The target is the sporulation initiation inhibitor protein Soj from Vibrionaceae.

Target sequence: MSTIICIVNQKGGVGKTSVCVNLGKTLSLQGKRCLFLDFDPQNNLGEALAPELASMEGFESGEHPSNVMYMFSGVVEAKPYAVNENIHVMGSSKKLASVTQDNMFDFADSLDAIKDSYDYIFIDCPPSVGALQHTALAVSNKGLIVSQAQGQSIKGVDKVMTTQAQIKKRLNPDLEIIGIVINLAERPAPKNQAEKEQDLRKHYPSLVFENKLYKTVRVSEAIETGQALVEFSPKHAEDFGFNAFVDEFQTRLEVKA

Starting binder: VDRDFEELVEMFLSMDDDASEEALDELMDQLQPYRGMNRSDRKQYFQIFFQYLERIEDREDRR

This is the structural model for those sequences.
Amino acid sequence: MSTIICIVNQKGGVGKTSVCVNLGKTLSLQGKRCLFLDFDPQNNLGEALAPELASMEGFESGEHPSNVMYMFSGVVEAKPYAVNENIHVMGSSKKLASVTQDNMFDFADSLDAIKDSYDYIFIDCPPSVGALQHTALAVSNKGLIVSQAQGQSIKGVDKVMTTQAQIKKRLNPDLEIIGIVINLAERPAPKNQAEKEQDLRKHYPSLVFENKLYKTVRVSEAIETGQALVEFSPKHAEDFGFNAFVDEFQTRLEVKA
Amino acid sequence: VDRDFEELVEMFLSMDDDASEEALDELMDQLQPYRGMNRSDRKQYFQIFFQYLERIEDREDRR
């Protein structure tokens, strides 16, 4: 049985794609079969995992069977691209911006057809409200919110929580938001950042992860070499909060509310 | 009292933009059983649900 996890935010620039890539790659090193679905038309996740996809015949038009648009297009068989034995990806292209809620059922059927091949399925959502985020929440078992400790963070999380509550109530009762991870944390924390973190923890006390992800250029360097942070620099994975975050993430996946 | 699905859809479509969240939520509760009926009713239910969801999201955005 696969666990389907959507990675969400309401603001670009929070490092969501990097968190998604490194989390899934770390699980793959534990022997977990991971599928990544890029729900952002900019193809940032697809570019990070399989940069060669964008140049393949028919990929930009959404007709390639490894483009996530294909899963929204009706009676076709999706063919996730194998990065390695444990990492498969469906990339994206600008065509994905045309998806509406009318396409949701085709996507759900397409996902059902392939999901049993994987232990984890990650859906990397675009930073905006719309049909792609709605679809991701409608098909996922779990949601992870990626945020920063800044002035608009509570409003951004409130928007995701409002949308997910309605989708949970009326479409997907199994949906559980497992938490909010604070990414790109600085240390020592600037006073404003520390205050905004405290505000977020007060508003969402059990939902905010205990462990933060600290900013380091080693994350982008690891991605450029095709590695998880824990492979590229085990010291940075430990020192910058990534190992503790992964442990907390796996613990929260197993706990029922 | 159960209502005809078409009647409930018309009630939703006729509600003012400033209808209370409680009134909209109660109407969605009455529409909920049609989610799982036949394919036509299911499709129309989701179209109504996403219109409802957009109204709730717009209100949240204004807070």

All structures and binding effects here are computed rather than measured, and may be mistaken.

## Round 1

Problem: Are the binder swaps Q to K at position 32, E to D at 54 and E to Q at 60 predicted to gain affinity?

Solution: No, predicted affinity drops, and the starting design remains the incumbent. Binder Q60 removes a like charge near the target's D158 and hydrogen-bonds to its T162, while D54 stays marginal. But binder positions 32 and 35 both lose hydrogen bonds to the target's R170 backbone, which may outweigh that relief.

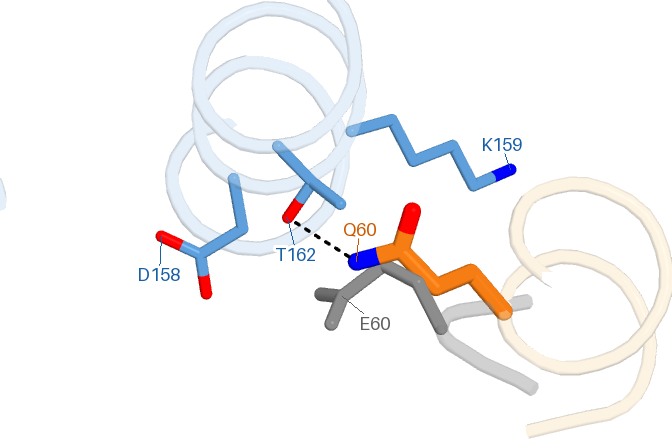
E to Q at position 60 beside target D158, K159 and T162, with the old side chain gray, the new orange and the target blue. Each close-up shows one of several predicted models, with close polar atoms joined by dashes; the text counts only contacts that most of the models share.

## Round 2

Problem: Would a variant with E to A at position 21, R to Q at 42 and Q to V at 51 beat the incumbent?

Solution: Probably not; they are predicted to be about even, so the incumbent stays. Binder positions 21 and 51 have no lasting target contact either way, and Q42 rests against the target's F105 as arginine did.

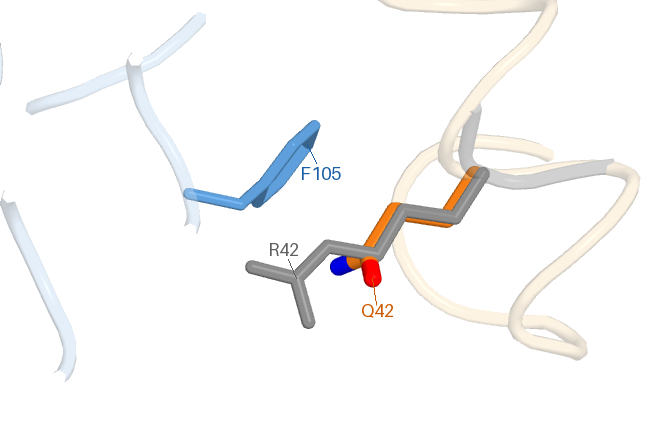
R to Q at position 42 beside target F105.

## Round 3

Problem: Should we expect R to P at position 35, F to Y at 49 and Y to F at 52 to boost binding?

Solution: No, expect a steep decline. Binder P35 loses the hydrogen bond to the target's R170 backbone, and F52 lacks the hydroxyl that bonded to its Q166. Binder Y49 trades packing against target Q166 and I167 for backbone hydrogen bonds, perhaps a poor exchange in a greasy spot.

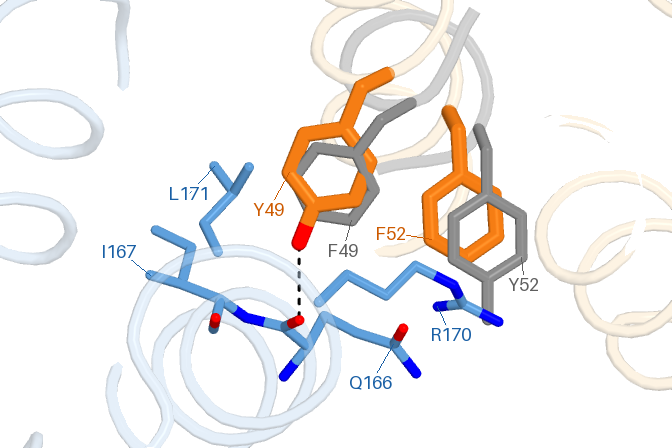
F to Y at position 49 and Y to F at 52 beside target Q166, I167, R170 and L171.

## Round 4

Problem: Is M to G at position 28, with D to A at 29, Y to F at 45 and E to L at 60, a predicted improvement?

Solution: No, a step backward. Binder G28 and A29 abandon the target's R170, giving up packing, a backbone hydrogen bond and a salt bridge. New R170 contacts from binder E21 and F45 apparently cannot compensate. Binder L60 keeps the packing against target K159 and T162.

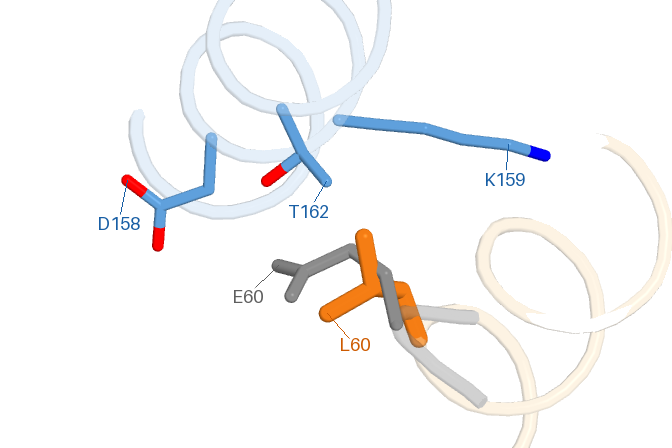
E to L at position 60 beside target D158, K159 and T162.

## Round 5

Problem: Do F to I at position 12, Y to F at 34 and R to Q at 42 strengthen or weaken the modelled complex?

Solution: They strengthen it, and all three enter the new incumbent. Without its hydroxyl, binder residue 34 goes from no lasting contact to packing against the target's hydrophobic F105 and L171. Its loop neighbor R35 leaves the target's R170 for N172, P173 and a salt bridge with D174. This loop plausibly explains the gain, since binder I12 is off the interface and Q42 keeps its old partner, though no swap is tested alone.

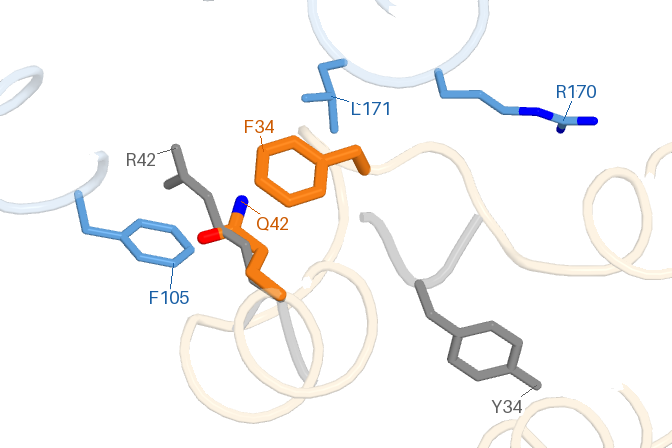
Y to F at position 34 and R to Q at 42 beside target F105, R170 and L171, with the old binder overlaid on the new pose.

## Round 6

Problem: What happens to predicted affinity with R to Y at position 35, Q to F at 42 and E to Y at 60?

Solution: It falls sharply. Uncharged binder Y35 loses the target's N172, P173 and D174, and neighboring F34 lets go too. Binder F42 merely keeps the contact with target F105, and Y60's new bond to the target's K155 backbone seems small compensation.

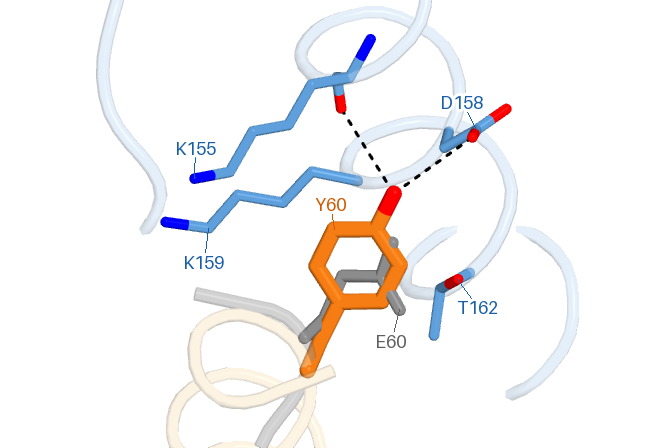
E to Y at position 60 beside target K155, D158, K159 and T162.

## Round 7

Problem: Are M to L at position 28, D to A at 29, Y to F at 45 and E to V at 60 predicted to gain affinity?

Solution: No, they reduce it in the model. The binder's hold on target R170 seems to loosen: L28 still packs but loses the backbone hydrogen bond, A29 loses the salt bridge, and F45 only grazes it. Binder V60 sheds a like charge near target D158, without rescuing the set.

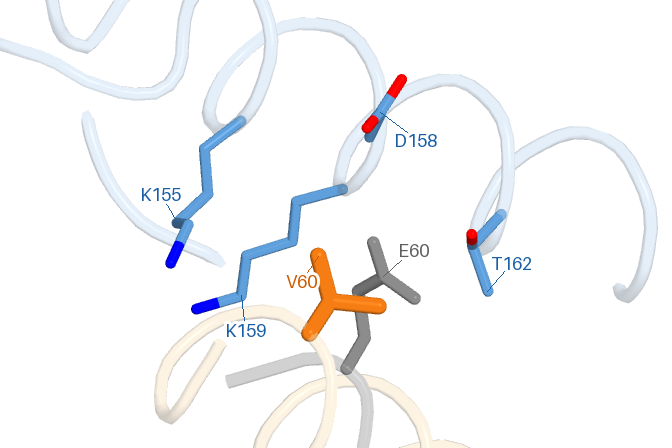
E to V at position 60 beside target K155, D158, K159 and T162.

## Round 8

Problem: Would a variant with D to W at position 25, R to Q at 39, Y to L at 45 and F to Y at 49 outbind the incumbent?

Solution: Probably not; it is predicted to fall far short, with no reliable pose to inspect. The swaps remove charges that paired binder D25 with target K169 and R170, and binder R39 with target D109. Both ring swaps also alter residues that lay against the target's L171. Any could contribute.

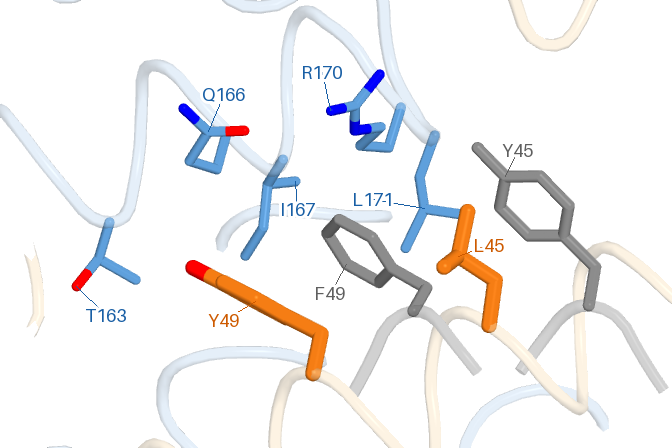
F to Y at position 49 and Y to L at 45 with target T163, Q166, I167, R170 and L171.

## Round 9

Problem: Should we expect a binding boost from R to Y at position 39, K to F at 43, F to E at 46 and E to Y at 57?

Solution: No, expect a large decline. Binder Y39 loses the salt bridge to target D109, F43 moves from target F105 to D102, and E46 brings a charge to the hydrophobic patch around M104 and L171, probably at a cost. Binder Y57 preserves the hydrogen bonds to target H134 and T163.

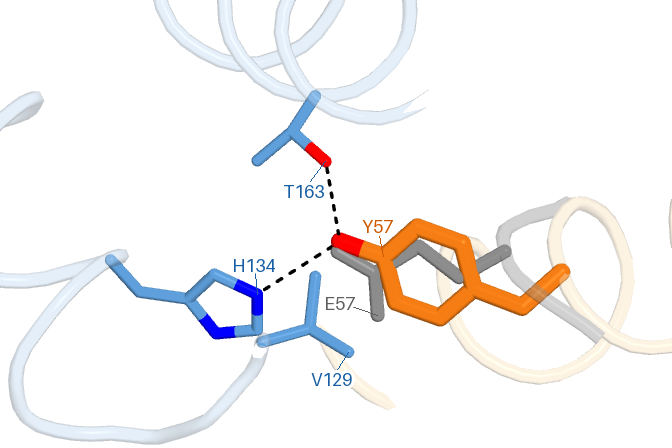
E to Y at position 57 beside target V129, H134 and T163.

## Round 10

Problem: Is M to E at position 28, with F to W at 50 and L to K at 53, predicted to improve on the incumbent?

Solution: No, it is a long step backward, and the model cannot place the binder confidently. Binder M28 lay against target R170, F50 against M104, H134 and L171, and L53 against H134 and I167. Two new charges and a bulkier ring plausibly disrupt that packing.

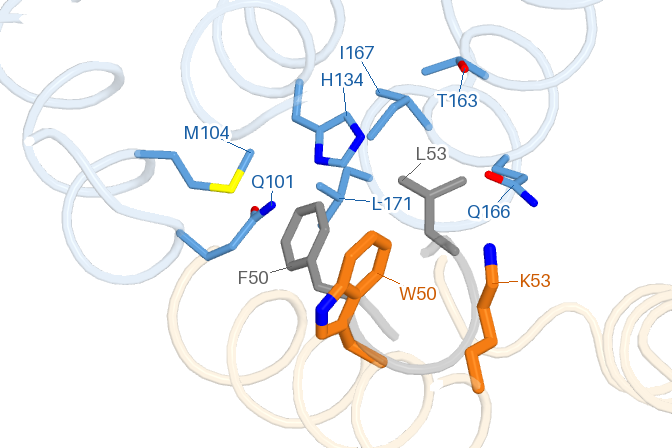
F to W at position 50 and L to K at 53 with target Q101, M104, H134, T163, Q166, I167 and L171.

## Round 11

Problem: Do D to A at position 29, G to A at 36 and K to E at 43 strengthen or weaken the predicted complex?

Solution: They weaken it. Binder A29 loses its salt bridge to the target's R170, and D25 and M28 lose their backbone hydrogen bonds to it, a likely cause. Binder A36 stays clear of the target, while E43 still meets its F105.

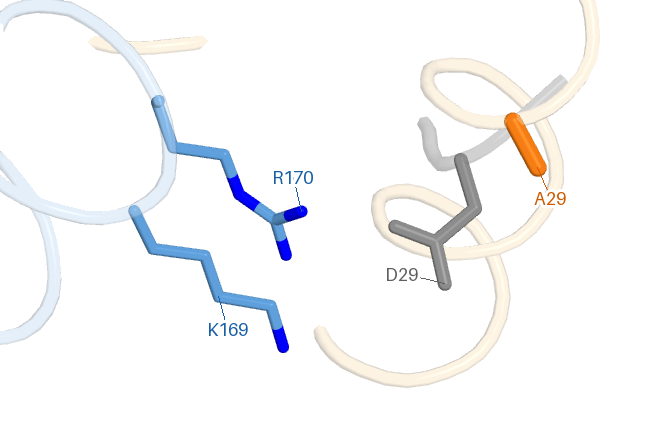
D to A at position 29 beside target K169 and R170.

## Round 12

Problem: What happens to computed affinity with D to H at position 25, K to Q at 43, L to G at 53 and R to Y at 63?

Solution: It plunges, and no trustworthy pose emerges. Binder H25 lacks the negative charge that paired with target K169 and R170, and G53 has no side chain to cover target I167. These look costlier than altering binder 43, beside target F105, or 63, which made a backbone bond with target K155.

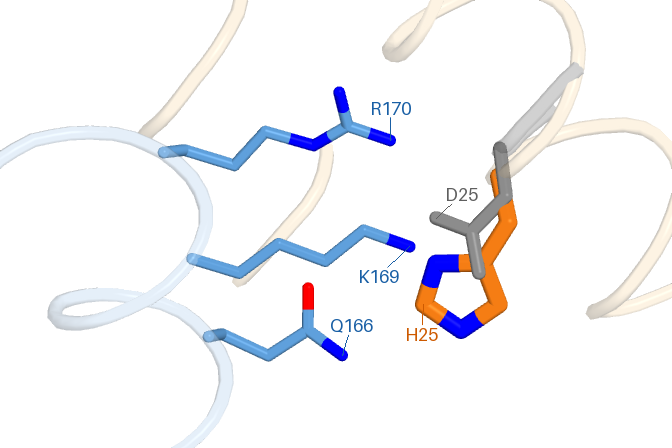
D to H at position 25 beside target Q166, K169 and R170, with the variant overlaid on the earlier design's pose.

## Round 13

Problem: Are D to E at position 29, Q to E at 42, F to I at 46 and I to V at 56 predicted to gain affinity?

Solution: No, predicted affinity declines. Binder E29 keeps the salt bridge to target R170, E42 still meets target F105, and V56 stays peripheral. Binder I46 retains only F105, losing M104 and L171, while F34 disengages. That loop contact may be the more important loss.

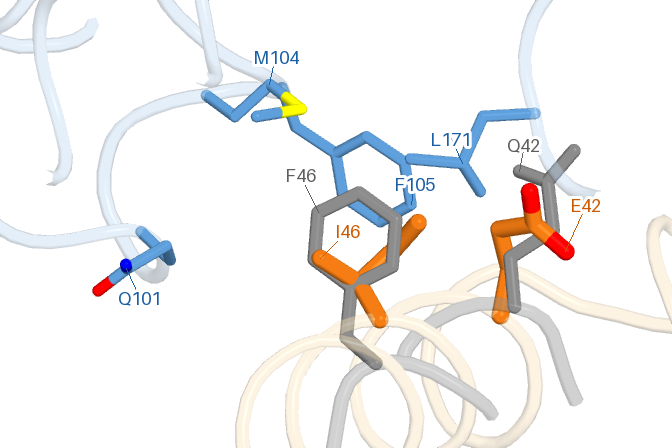
F to I at position 46 and Q to E at 42 beside target Q101, M104, F105 and L171.

## Round 14

Problem: Would a variant with F to L at position 34, F to Y at 46, E to A at 60 and D to R at 61 bind better than the incumbent?

Solution: Probably not; it is predicted to trail badly. Binder L34 misses the target's F105 and L171, R35 loses its partners, and Y46 leaves target M104. Binder A60 touches only target T162, while R61 replaces a salt bridge to target K159 with a presumably unwelcome like charge.

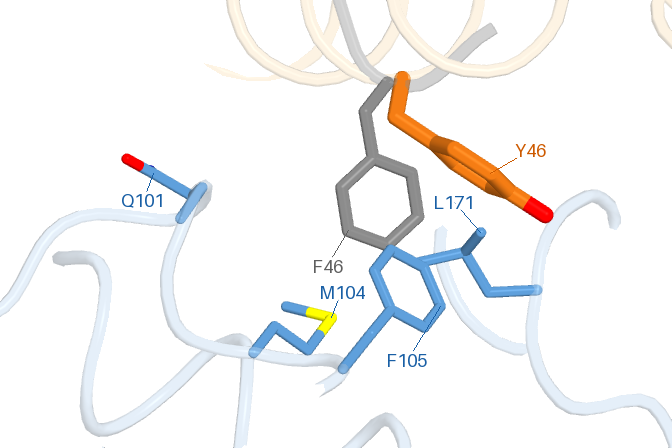
F to Y at position 46 beside target Q101, M104, F105 and L171.

## Round 15

Problem: Should we expect M to I at position 28, R to N at 39 and E to D at 60 to boost binding?

Solution: No, expect a marked decline. Binder N39 loses target F105 and the D109 salt bridge, I28 keeps only its packing against target R170, and the shorter D60 scarcely reaches target K159. The whole binder shifts, making blame hard to assign.

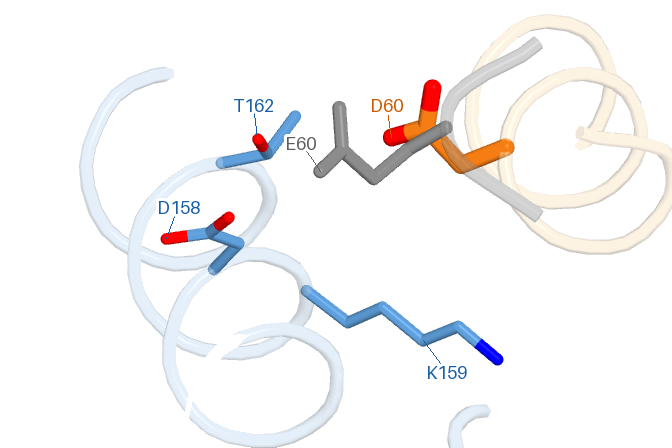
E to D at position 60 beside target D158, K159 and T162.

## Round 16

Problem: Is Y to Q at position 45, with F to M at 46 and L to K at 53, a predicted improvement?

Solution: No, it is a major setback, without a dependable pose. The binder loses two rings that lay against target L171, and K53 again puts a charge where leucine met target I167. All three variants replacing L53 so far lack a reliable pose, suggesting that it matters.

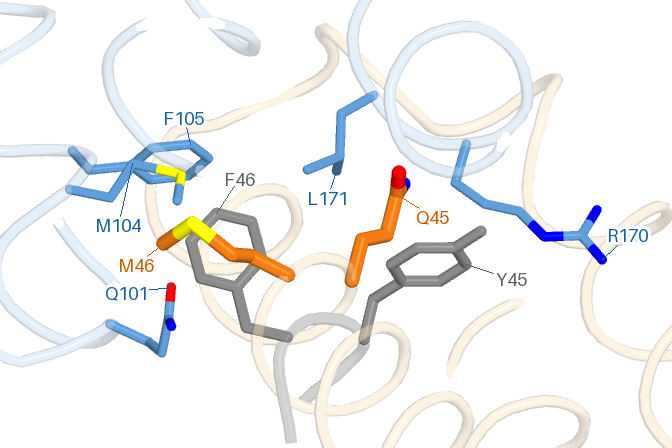
F to M at position 46 and Y to Q at 45 with target Q101, M104, F105, R170 and L171.

## Round 17

Problem: Do F to Y at position 34, F to S at 46, F to L at 49 and E to F at 54 strengthen or weaken the modelled complex?

Solution: They weaken it greatly. Binder Y34 loses target L171, L49 loses target Q166 and I167, and S46 leaves the hydrophobic patch to bond with the target's Q101 backbone. Binder F54 gains target G130 and H134, apparently too little to offset the thinner central packing.

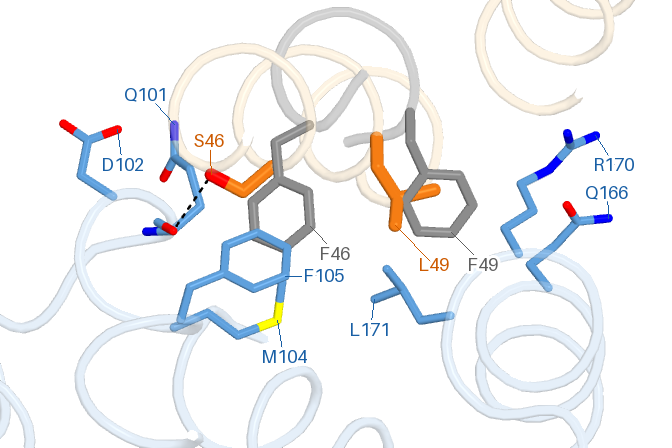
F to S at position 46 and F to L at 49 beside target Q101, D102, M104, F105, Q166, R170 and L171.

## Round 18

Problem: What happens to predicted affinity with V to A at position 9, F to A at 46, Q to V at 51 and E to L at 60?

Solution: It rises, and all four swaps enter the new incumbent. Binder L60 removes the like charge near target D158 and packs against K159 and T162. Binder A46 keeps only target F105, so the ring is evidently dispensable here, while A9 and V51 stay off the interface. Binder L53 gains target T163, and E54 bonds to target Q101. L60 is a plausible contributor, but it also appeared in round 4's losing set and is never tested alone.

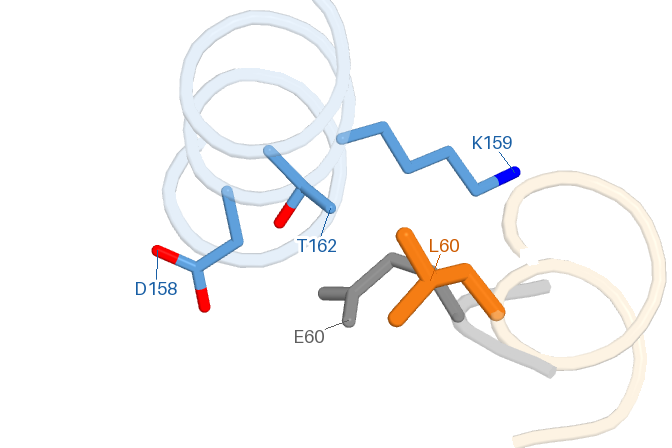
E to L at position 60 beside target D158, K159 and T162.

## What the target wants

The best design combines the swaps of rounds 5 and 18. It is predicted to bind far better than the start, with a confidently modelled interface.

Final binder: VDRDFEELAEMILSMDDDASEEALDELMDQLQPFRGMNRSDQKQYAQIFFVYLERIEDRLDRR

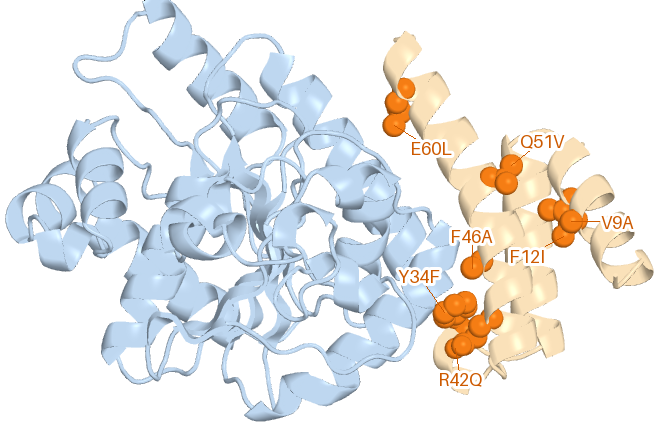
The final complex, with the target pale blue, the binder pale orange and side chains differing from the start as orange spheres.

The predictions favor a hydrophobic center, with binder F34, F49, F50 and L53 covering the target's M104, F105, H134, I167 and L171. Binder position 46 can be as small as alanine, and position 42 accepts glutamine.

Around that center, they favor complementary charges: binder E21 and D25 facing target K169 and R170, R35 facing D174, R39 facing D109, and D61 facing K159. Binder M28 and Y45 lie against target R170, E57 hydrogen-bonds to target H134 and T163, and uncharged leucine suits binder position 60, near target D158.

Although the swaps always came in groups, the predictions argue against putting charges in the hydrophobic center, replacing binder L53 or F49, disturbing the binder's F34 and R35 loop, or stripping away the acids near the target's R170.